# Side-chain changes in a minibinder against bacterial guanylate kinase

A nucleotide-binding cleft poses an awkward chemical problem: it is lined with charged and polar groups that water already serves well, and a binder must compensate for the water it displaces. The target here is bacterial guanylate kinase, which transfers a phosphate from ATP to GMP. The binder is a three-helix protein of 66 residues.

Target sequence: MKRGFEALKARWTPPDLGALFVVSGPSGTGKTTLLQEAFRSIPGLEFSVSATTRAARAGERDGVDYHYVDHEAFRKMLATGALLEHAEVYGNFYGSPRAPVERAVAEGRSMVLDIDVQGARQVRVAYPEAVSVFILPPSLAAIEQRLRARGLDDDAIIARRIREADEQLAAAGEYDYLIMNDDLASAHTQFQSVFVAELLRRNRRESWVLASRR

Starting binder: DEERKEELEDLIEKYKDKVRKAKNLDELEALLDKLLNEAIAQGFDKRERTYMYNELEKFIYRYFQK

The predicted pose of the binder on its target:
Amino acid sequence: MKRGFEALKARWTPPDLGALFVVSGPSGTGKTTLLQEAFRSIPGLEFSVSATTRAARAGERDGVDYHYVDHEAFRKMLATGALLEHAEVYGNFYGSPRAPVERAVAEGRSMVLDIDVQGARQVRVAYPEAVSVFILPPSLAAIEQRLRARGLDDDAIIARRIREADEQLAAAGEYDYLIMNDDLASAHTQFQSVFVAELLRRNRRESWVLASRR
Amino acid sequence: DEERKEELEDLIEKYKDKVRKAKNLDELEALLDKLLNEAIAQGFDKRERTYMYNELEKFIYRYFQK
Repeated sequence: MKRGFEALKARWTPPDLGALFVVSGPSGTGKTTLLQEAFRSIPGLEFSVSATTRAARAGERDGVDYHYVDHEAFRKMLATGALLEHAEVYGNFYGSPRAPVERAVAEGRSMVLDIDVQGARQVRVAYPEAVSVFILPPSLAAIEQRLRARGLDDDAIIARRIREADEQLAAAGEYDYLIMNDDLASAHTQFQSVFVAELLRRNRRESWVLASRR
Repeated sequence: DEERKEELEDLIEKYKDKVRKAKNLDELEALLDKLLNEAIAQGFDKRERTYMYNELEKFIYRYFQK
């Protein structure tokens, strides 16, 4: 007998409308692993391609790695509300374009923005219907244990990693969902449940009501 | 500043090469940790390290999607 998400995946139909998800969490919490499994297991879940003013590196492709634009084009995107969030690093701008998200949502697909707390705050203003998720470690000590288990024994580096994680944790209360990653299998199920539950909301499944009434 | 920017970009490329050779998700998580640890050891500031981490993480998502 198929269990849980395996049975759901086999019978999953696209919703009428997808969703925008915002995911944040400090390094060392396993966020990348959780997202990779979600992309693999949730049909129609996509990673957002950012716009940037930096030049493409060798082997990078426009529309795949980034949308490469010049500074003038980026400023126009900002002025017209074409970006959900943006940031500057080393004189280059990065941002998440609004139009691909809106197109995906309208087509019953969903997008994930893997962004920091500042980006998430911008999205909350620009796209208030976005669903936000914060990945927590079970403790700061658990982050330290993981770093040491992977061979890091420099106490100063570990202390810095822990302090920076703690600073991000201060914003966890701003998010719609919290996922504590203490047991990987449990955390994967919980994380996937957020995506599935959101994509079952009535406003995304109106066609099911119509079909049932036939 | 340009030399430091080149050092930052070289480190990102080094770890992208390691990601291309990784065989499982645990190795990918370990590479993200190693990048941050090496960047701290080389004196990169928090903004620079966050940029490098985000670059590698986005590369991971794209590389393993297709």

All structures here are computed models, so every effect on binding is a prediction and not a measurement. Each variant is made from, and compared with, the working design, meaning the best design so far. Mutations are always in the binder.

## Leucine 25 to methionine and lysine 46 to tyrosine

Predicted affinity for this pair of mutations is improved. On helix 2, Met25 keeps leucine's contacts with target Thr33 and Gln36 and also reaches Thr32. On helix 3, Tyr46 still rests against target Glu164 but gives up lysine's salt bridge to Glu167. Elsewhere, binder Lys5 gains contact with target Tyr90, while binder Asp26 loses its salt bridge to target Arg150. Methionine's longer reach may help, although neither mutation is tested alone. Both are carried forward.

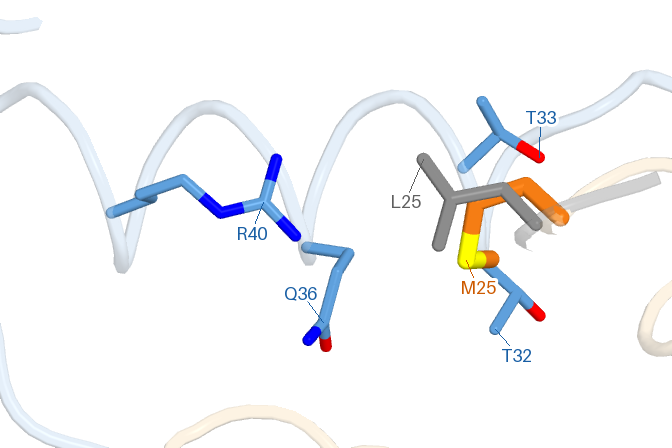
Leucine 25 to methionine beside target Thr32, Thr33 and Gln36, with the old side chain gray, the new one orange and target residues blue. The close-ups each come from a single predicted structure, whose polar contacts are dashed; the text follows the consensus of the predictions, so the two can differ.

## Arginine 4 to methionine

This variant is expected to bind the target worse. Arg4, on helix 1, only grazes target Tyr90, and methionine makes no lasting contact. The neighboring binder Lys5 also loses its hold on Tyr90, so the cost may be partly indirect. Arg4 stays.

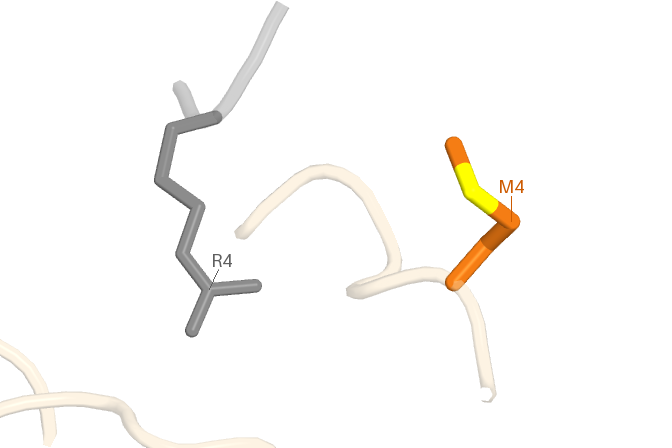
Arginine 4 to methionine, with the old binder laid onto the new pose and no target residue near enough to draw.

## Glutamate 9 to aspartate

Computed binding is essentially unaltered by this mutation on helix 1. The shorter acid forms a salt bridge with target Arg57, which glutamate only brushes in the working design, but binder Lys5 loses contact with target Tyr90. The two effects may cancel, and the mutation is not kept.

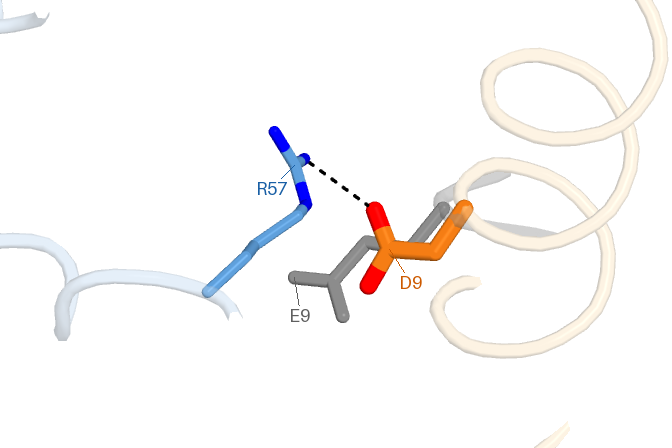
Glutamate 9 to aspartate beside target Arg57.

## Aspartate 26 to tryptophan and phenylalanine 64 to histidine

In the model, these mutations weaken binding to the target. Trp26 on helix 2, like the aspartate before it, has only marginal contact with target Arg150. Position 64 on helix 3 keeps its backbone hydrogen bond to target Gln36. The contacts do not explain the decline, and both mutations are dropped.

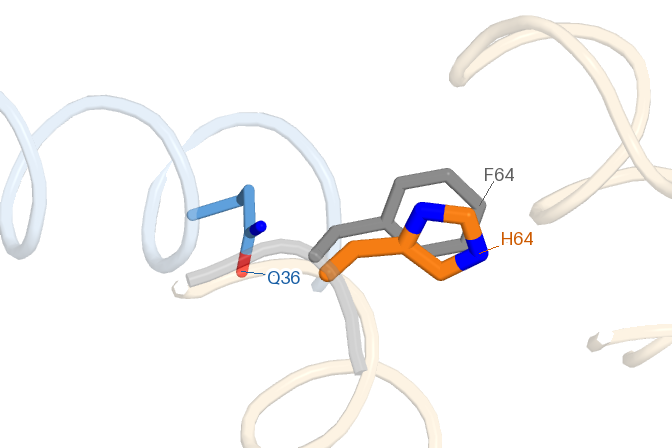
Phenylalanine 64 to histidine beside target Gln36.

## Arginine 49 to threonine and glutamine 65 to methionine

On this prediction, the pair would make little difference to binding. Threonine on helix 3 removes a salt bridge to target Glu164, but also removes a positive charge near target Arg160. In the binder's tail, Met65 lies against target Gln36 and Phe47, whereas glutamine meets Phe39. Gains and losses plausibly balance, and the working design is unchanged.

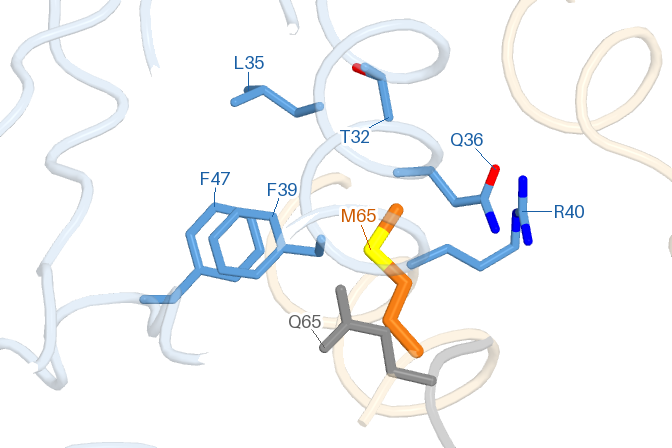
Glutamine 65 to methionine near target Gln36, Phe39 and Phe47.

## Lysine 5 to threonine and aspartate 33 to glutamine

Predicted affinity for this pair is severely compromised. Asp33 on helix 2 forms salt bridges with target Arg150 and Arg161. Glutamine keeps the contact with target Leu147 and hydrogen-bonds to Arg161, but makes neither bridge. On helix 1, Thr5 scarcely reaches target Tyr90, on which lysine rests. The longer, neutral amide may fit poorly among the arginines, though its effect cannot be separated from that of Thr5. Neither is kept.

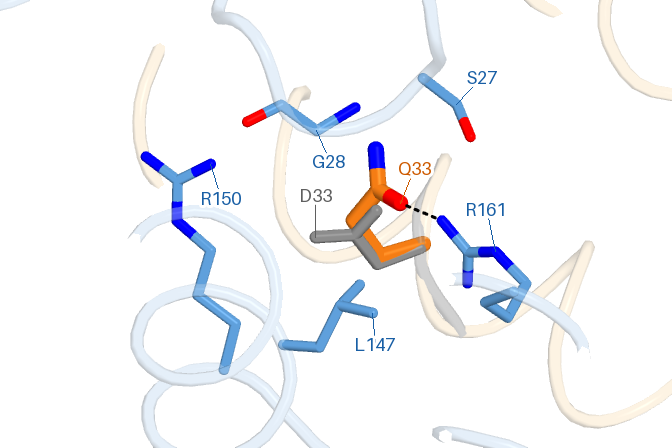
Aspartate 33 to glutamine among target Leu147, Arg150 and Arg161.

## Leucine 32 to threonine

This variant is predicted to bind worse. The leucine, on helix 2, sits against target Thr32, and its smaller, more polar replacement makes no steady contact. Binder Glu57 also loses its salt bridge to target Lys31, suggesting that leucine helps seat the neighboring helix as well. The working design keeps leucine.

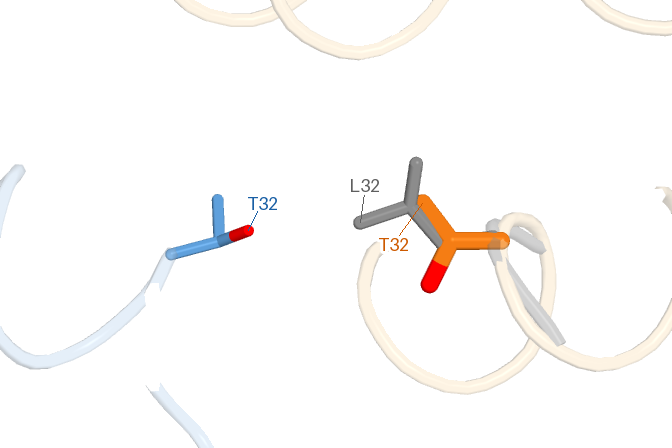
Binder leucine 32 to threonine beside the target's own Thr32.

## Arginine 62 to histidine

Computed binding stays about the same with histidine at this helix 3 position. The salt bridge and hydrogen bond to target Asp65 give way to packing against Val64 and Asp65. Meanwhile binder Asp26 pairs with target Arg150, and binder Lys34 meets target Leu152. These gains may compensate, or the original bridge may be worth little. Arg62 is retained.

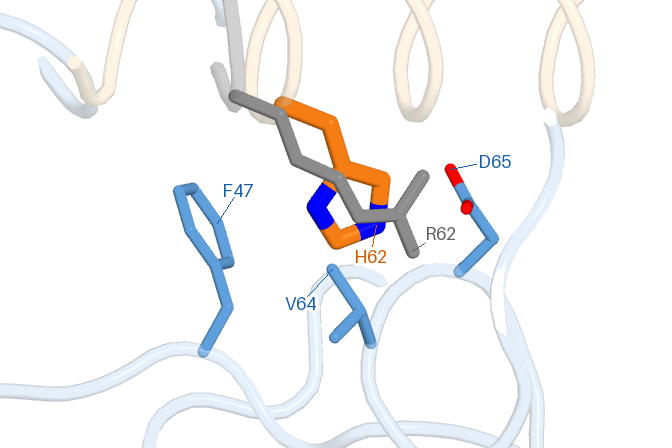
Arginine 62 to histidine beside target Phe47, Val64 and Asp65.

## Leucine 36 to tryptophan

This mutation on helix 2 weakens modeled binding. Both side chains lie against target Arg161, so the contacts offer no clear cause. The bulky indole finds no additional partner and may be hard to accommodate in such polar surroundings. It is not adopted.

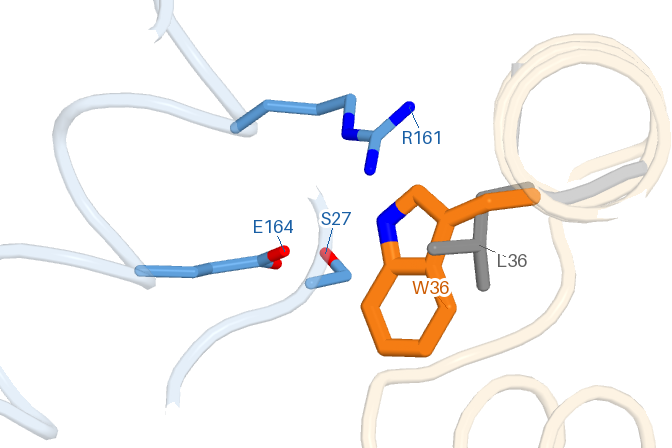
Leucine 36 to tryptophan near target Ser27, Arg161 and Glu164.

## Tyrosine 51 to isoleucine

On this prediction, isoleucine would make binding stronger. Tyr51 on helix 3 hydrogen-bonds to target Arg54, Arg57 and Tyr94. Isoleucine forfeits those bonds but preserves the packing against target Val89 and Tyr94. Elsewhere, binder Asp26 gains a salt bridge to target Arg150, binder Lys34 reaches target Leu152, and binder Lys58 hydrogen-bonds to the backbone of target Ser48.

A hydrogen bond at an interface replaces one with water, so its net value can be small. A compact nonpolar side chain may serve this patch while letting the rest of the binder settle better. Ile51 joins the working design.

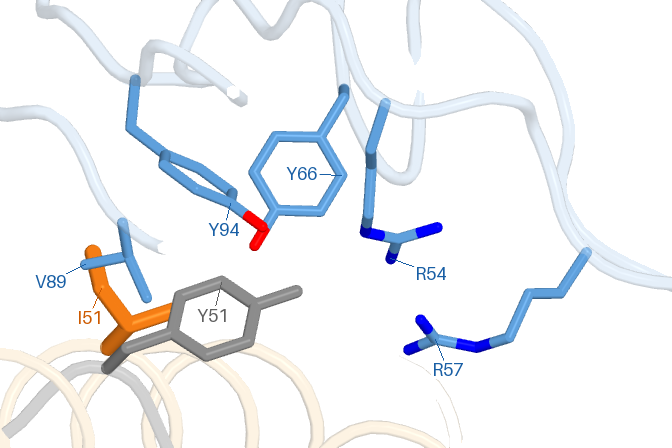
Tyrosine 51 to isoleucine among target Arg54, Arg57, Val89 and Tyr94.

## Glutamate 9 to alanine and aspartate 33 to serine

Predicted affinity for this pair is about unaltered. Ala9 still touches target Arg57, although binder Glu13 loses its salt bridge to that residue. Ser33 gives up salt bridges to target Arg146, Arg150 and Arg161, yet hydrogen-bonds to Arg161. Unless alanine masks a loss, negative charge at position 33 appears dispensable when the side chain is small and polar. That would also fit the poorer result of the glutamine variant. Neither mutation is carried forward.

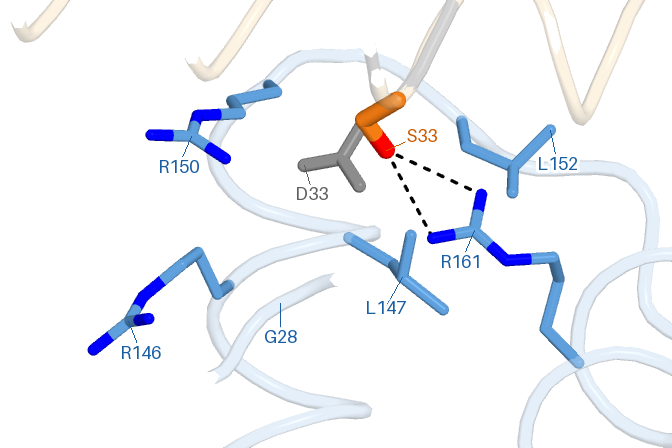
Aspartate 33 to serine among target Arg146, Arg150 and Arg161.

## Aspartate 33 to tyrosine and lysine 34 to glutamine

This variant is expected to bind far worse. Tyr33 trades the arginine salt bridges for packing on target Gly28 and Arg150 and a hydrogen bond to the Gly28 backbone. Gln34 loses lysine's contact with target Leu152. The bridge from binder Glu57 to target Lys31 also disappears, as does the contact of binder Asn37 with target Ile157. The large ring may displace helix 2, though Gln34 could contribute. Both are discarded.

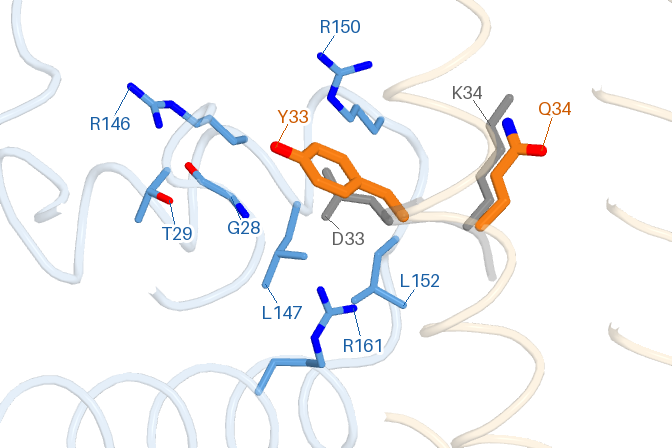
Aspartate 33 to tyrosine and lysine 34 to glutamine near target Gly28, Arg150, Leu152 and Arg161.

## Asparagine 37 to leucine and arginine 62 to tryptophan

Computed binding is much weaker for this pair. On helix 2, Leu37 extends asparagine's packing on target Leu152 and Ile157 to Leu147 and Arg161, but cannot make its hydrogen bond to Arg161. Trp62 merely skims target Val64, losing arginine's contact with Phe47 and salt bridge to Asp65. Either mutation could be responsible, and neither is kept.

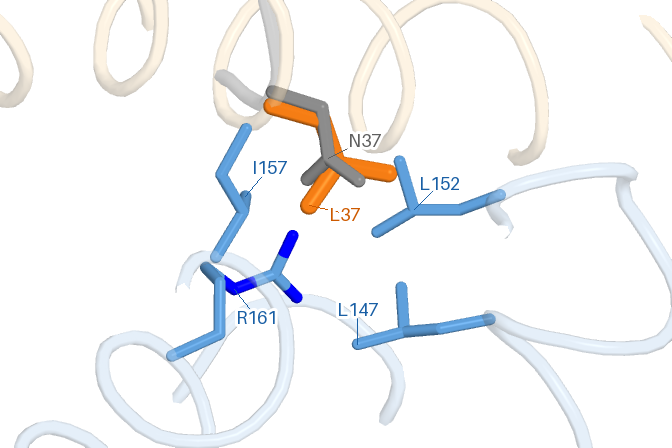
Asparagine 37 to leucine among target Leu147, Leu152, Ile157 and Arg161.

## Leucine 36 to glutamate and arginine 47 to glutamate

In the model, these mutations strengthen binding to the target. Glu36 lies against target Arg161 as leucine does, despite coming close to the like charge of target Glu164. On helix 3, Glu47 loses arginine's hydrogen bond to the backbone of target Glu88. Binder Thr50 and Ile60 gain contacts with target Asp116 and Thr32, respectively, while binder Tyr46 lets go of target Glu164 and Gln168.

Added negative charge may suit this arginine-rich cleft, but neither glutamate forms a salt bridge, and neither can be credited alone. Both enter the working design.

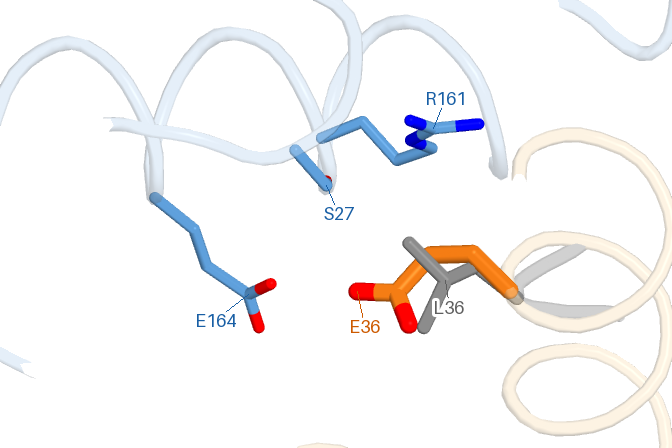
Leucine 36 to glutamate near target Ser27, Arg161 and Glu164.

## Isoleucine 40 to tryptophan

On this prediction, tryptophan would make binding much weaker. Ile40 on helix 2 fits against target Ile157 and Arg161, whereas tryptophan meets Ile157 and Arg160. Along the same helix, Asp33 loses its bridge to target Arg146 and Lys34 its contact with target Leu152, suggesting that the extra bulk shifts the helix. Ile40 stays.

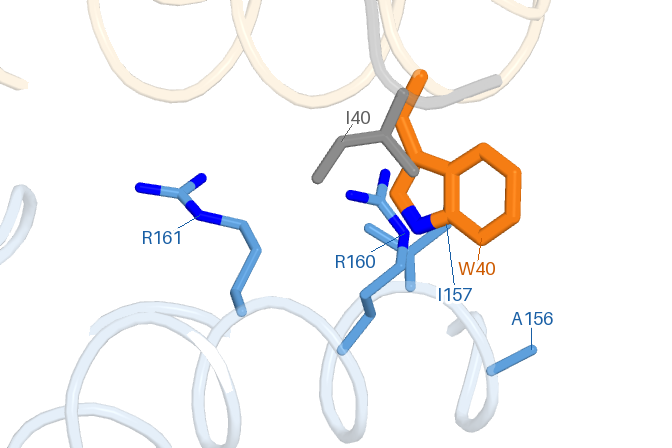
Isoleucine 40 to tryptophan beside target Ile157, Arg160 and Arg161.

## Threonine 50 to lysine and asparagine 54 to histidine

Predicted affinity for this helix 3 pair is essentially unaltered. Lys50 adds a salt bridge to the existing contact with target Asp116. His54 rests on target Asp114 and Ile115, where asparagine hardly reaches Asp114. The cost of dehydrating these groups, or losses such as binder Glu48's contact with target Val89, may offset the gains. The pair is not adopted.

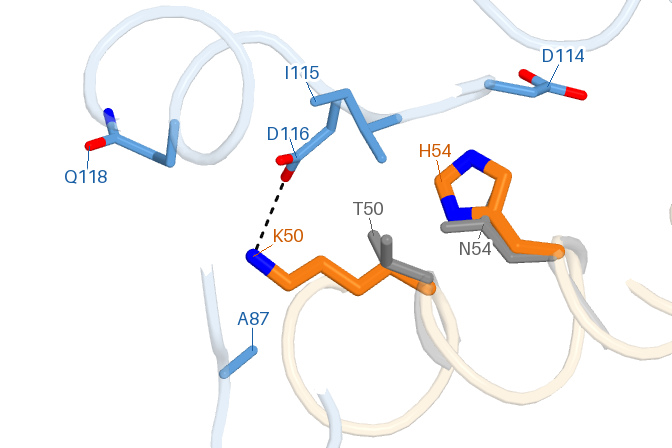
Threonine 50 to lysine and asparagine 54 to histidine beside target Asp114, Ile115 and Asp116.

## Leucine 32 to phenylalanine and asparagine 37 to valine

This variant is predicted to bind far worse. Phe32 still contacts target Thr32, and Val37 still contacts target Leu152 and Ile157, but asparagine's hydrogen bond to target Arg161 is gone. Binder Glu57 again loses its bridge to target Lys31. These losses echo the earlier variants at both positions, so either mutation may matter. Neither is kept.

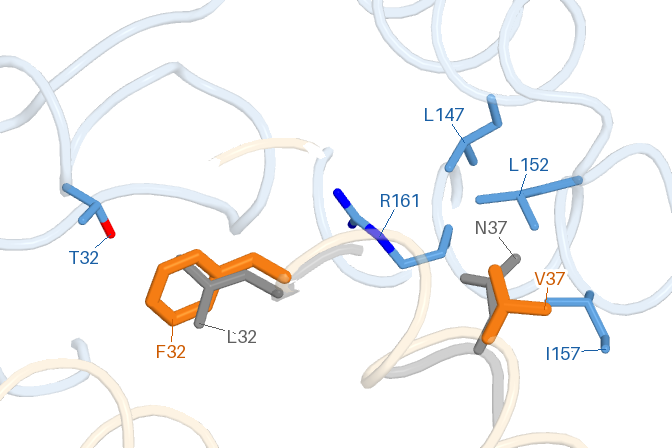
Leucine 32 to phenylalanine and asparagine 37 to valine with target Thr32, Leu152, Ile157 and Arg161.

## The resulting design and what the target favors

The best design carries leucine 25 to methionine, leucine 36 to glutamate, lysine 46 to tyrosine, arginine 47 to glutamate and tyrosine 51 to isoleucine. It is predicted to bind far better than the starting binder, and its interface is modeled with confidence.

Final binder: DEERKEELEDLIEKYKDKVRKAKNMDELEALLDKLENEAIAQGFDYEERTIMYNELEKFIYRYFQK

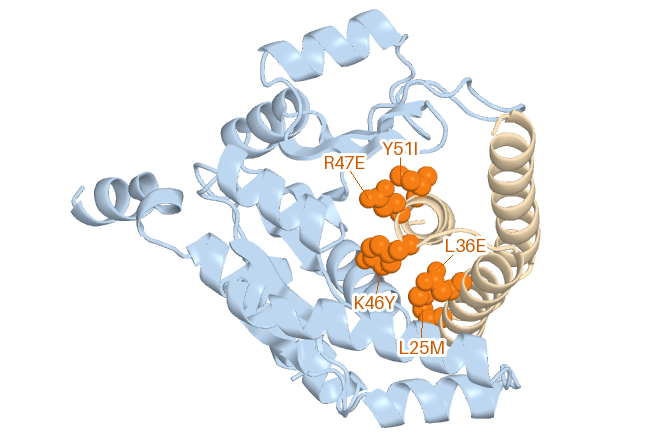
The whole final complex, with the target pale blue, the binder pale orange and side chains that differ from the start as orange spheres.

The predictions favor an interface carried mainly by binder helices 2 and 3, with helix 1 resting on target Tyr90 and Arg57. Facing target Arg146, Arg150 and Arg161, helix 2 does best with a small polar residue at 33, aspartate or serine, and apparently with a hydrogen-bonding asparagine at 37. Medium-sized aliphatic side chains suit binder positions 32, 40 and 51, against target Thr32, Ile157 and the Val89–Tyr94 patch, respectively. Met25 with Tyr46, and Glu36 with Glu47, are favored as pairs. Binder Glu55 and Glu57 pair with target Arg54 and Lys31, and binder Tyr61 lies on target Leu35, Phe39 and Phe47, though no variant tests these positions.

The predictions disfavor tryptophan at binder positions 36 and 40, threonine at 32 and methionine at 4, along with variants that enlarge residue 33 or make residue 37 nonpolar. Overall, they favor side chains sized to their place on the target over added bulk or additional salt bridges.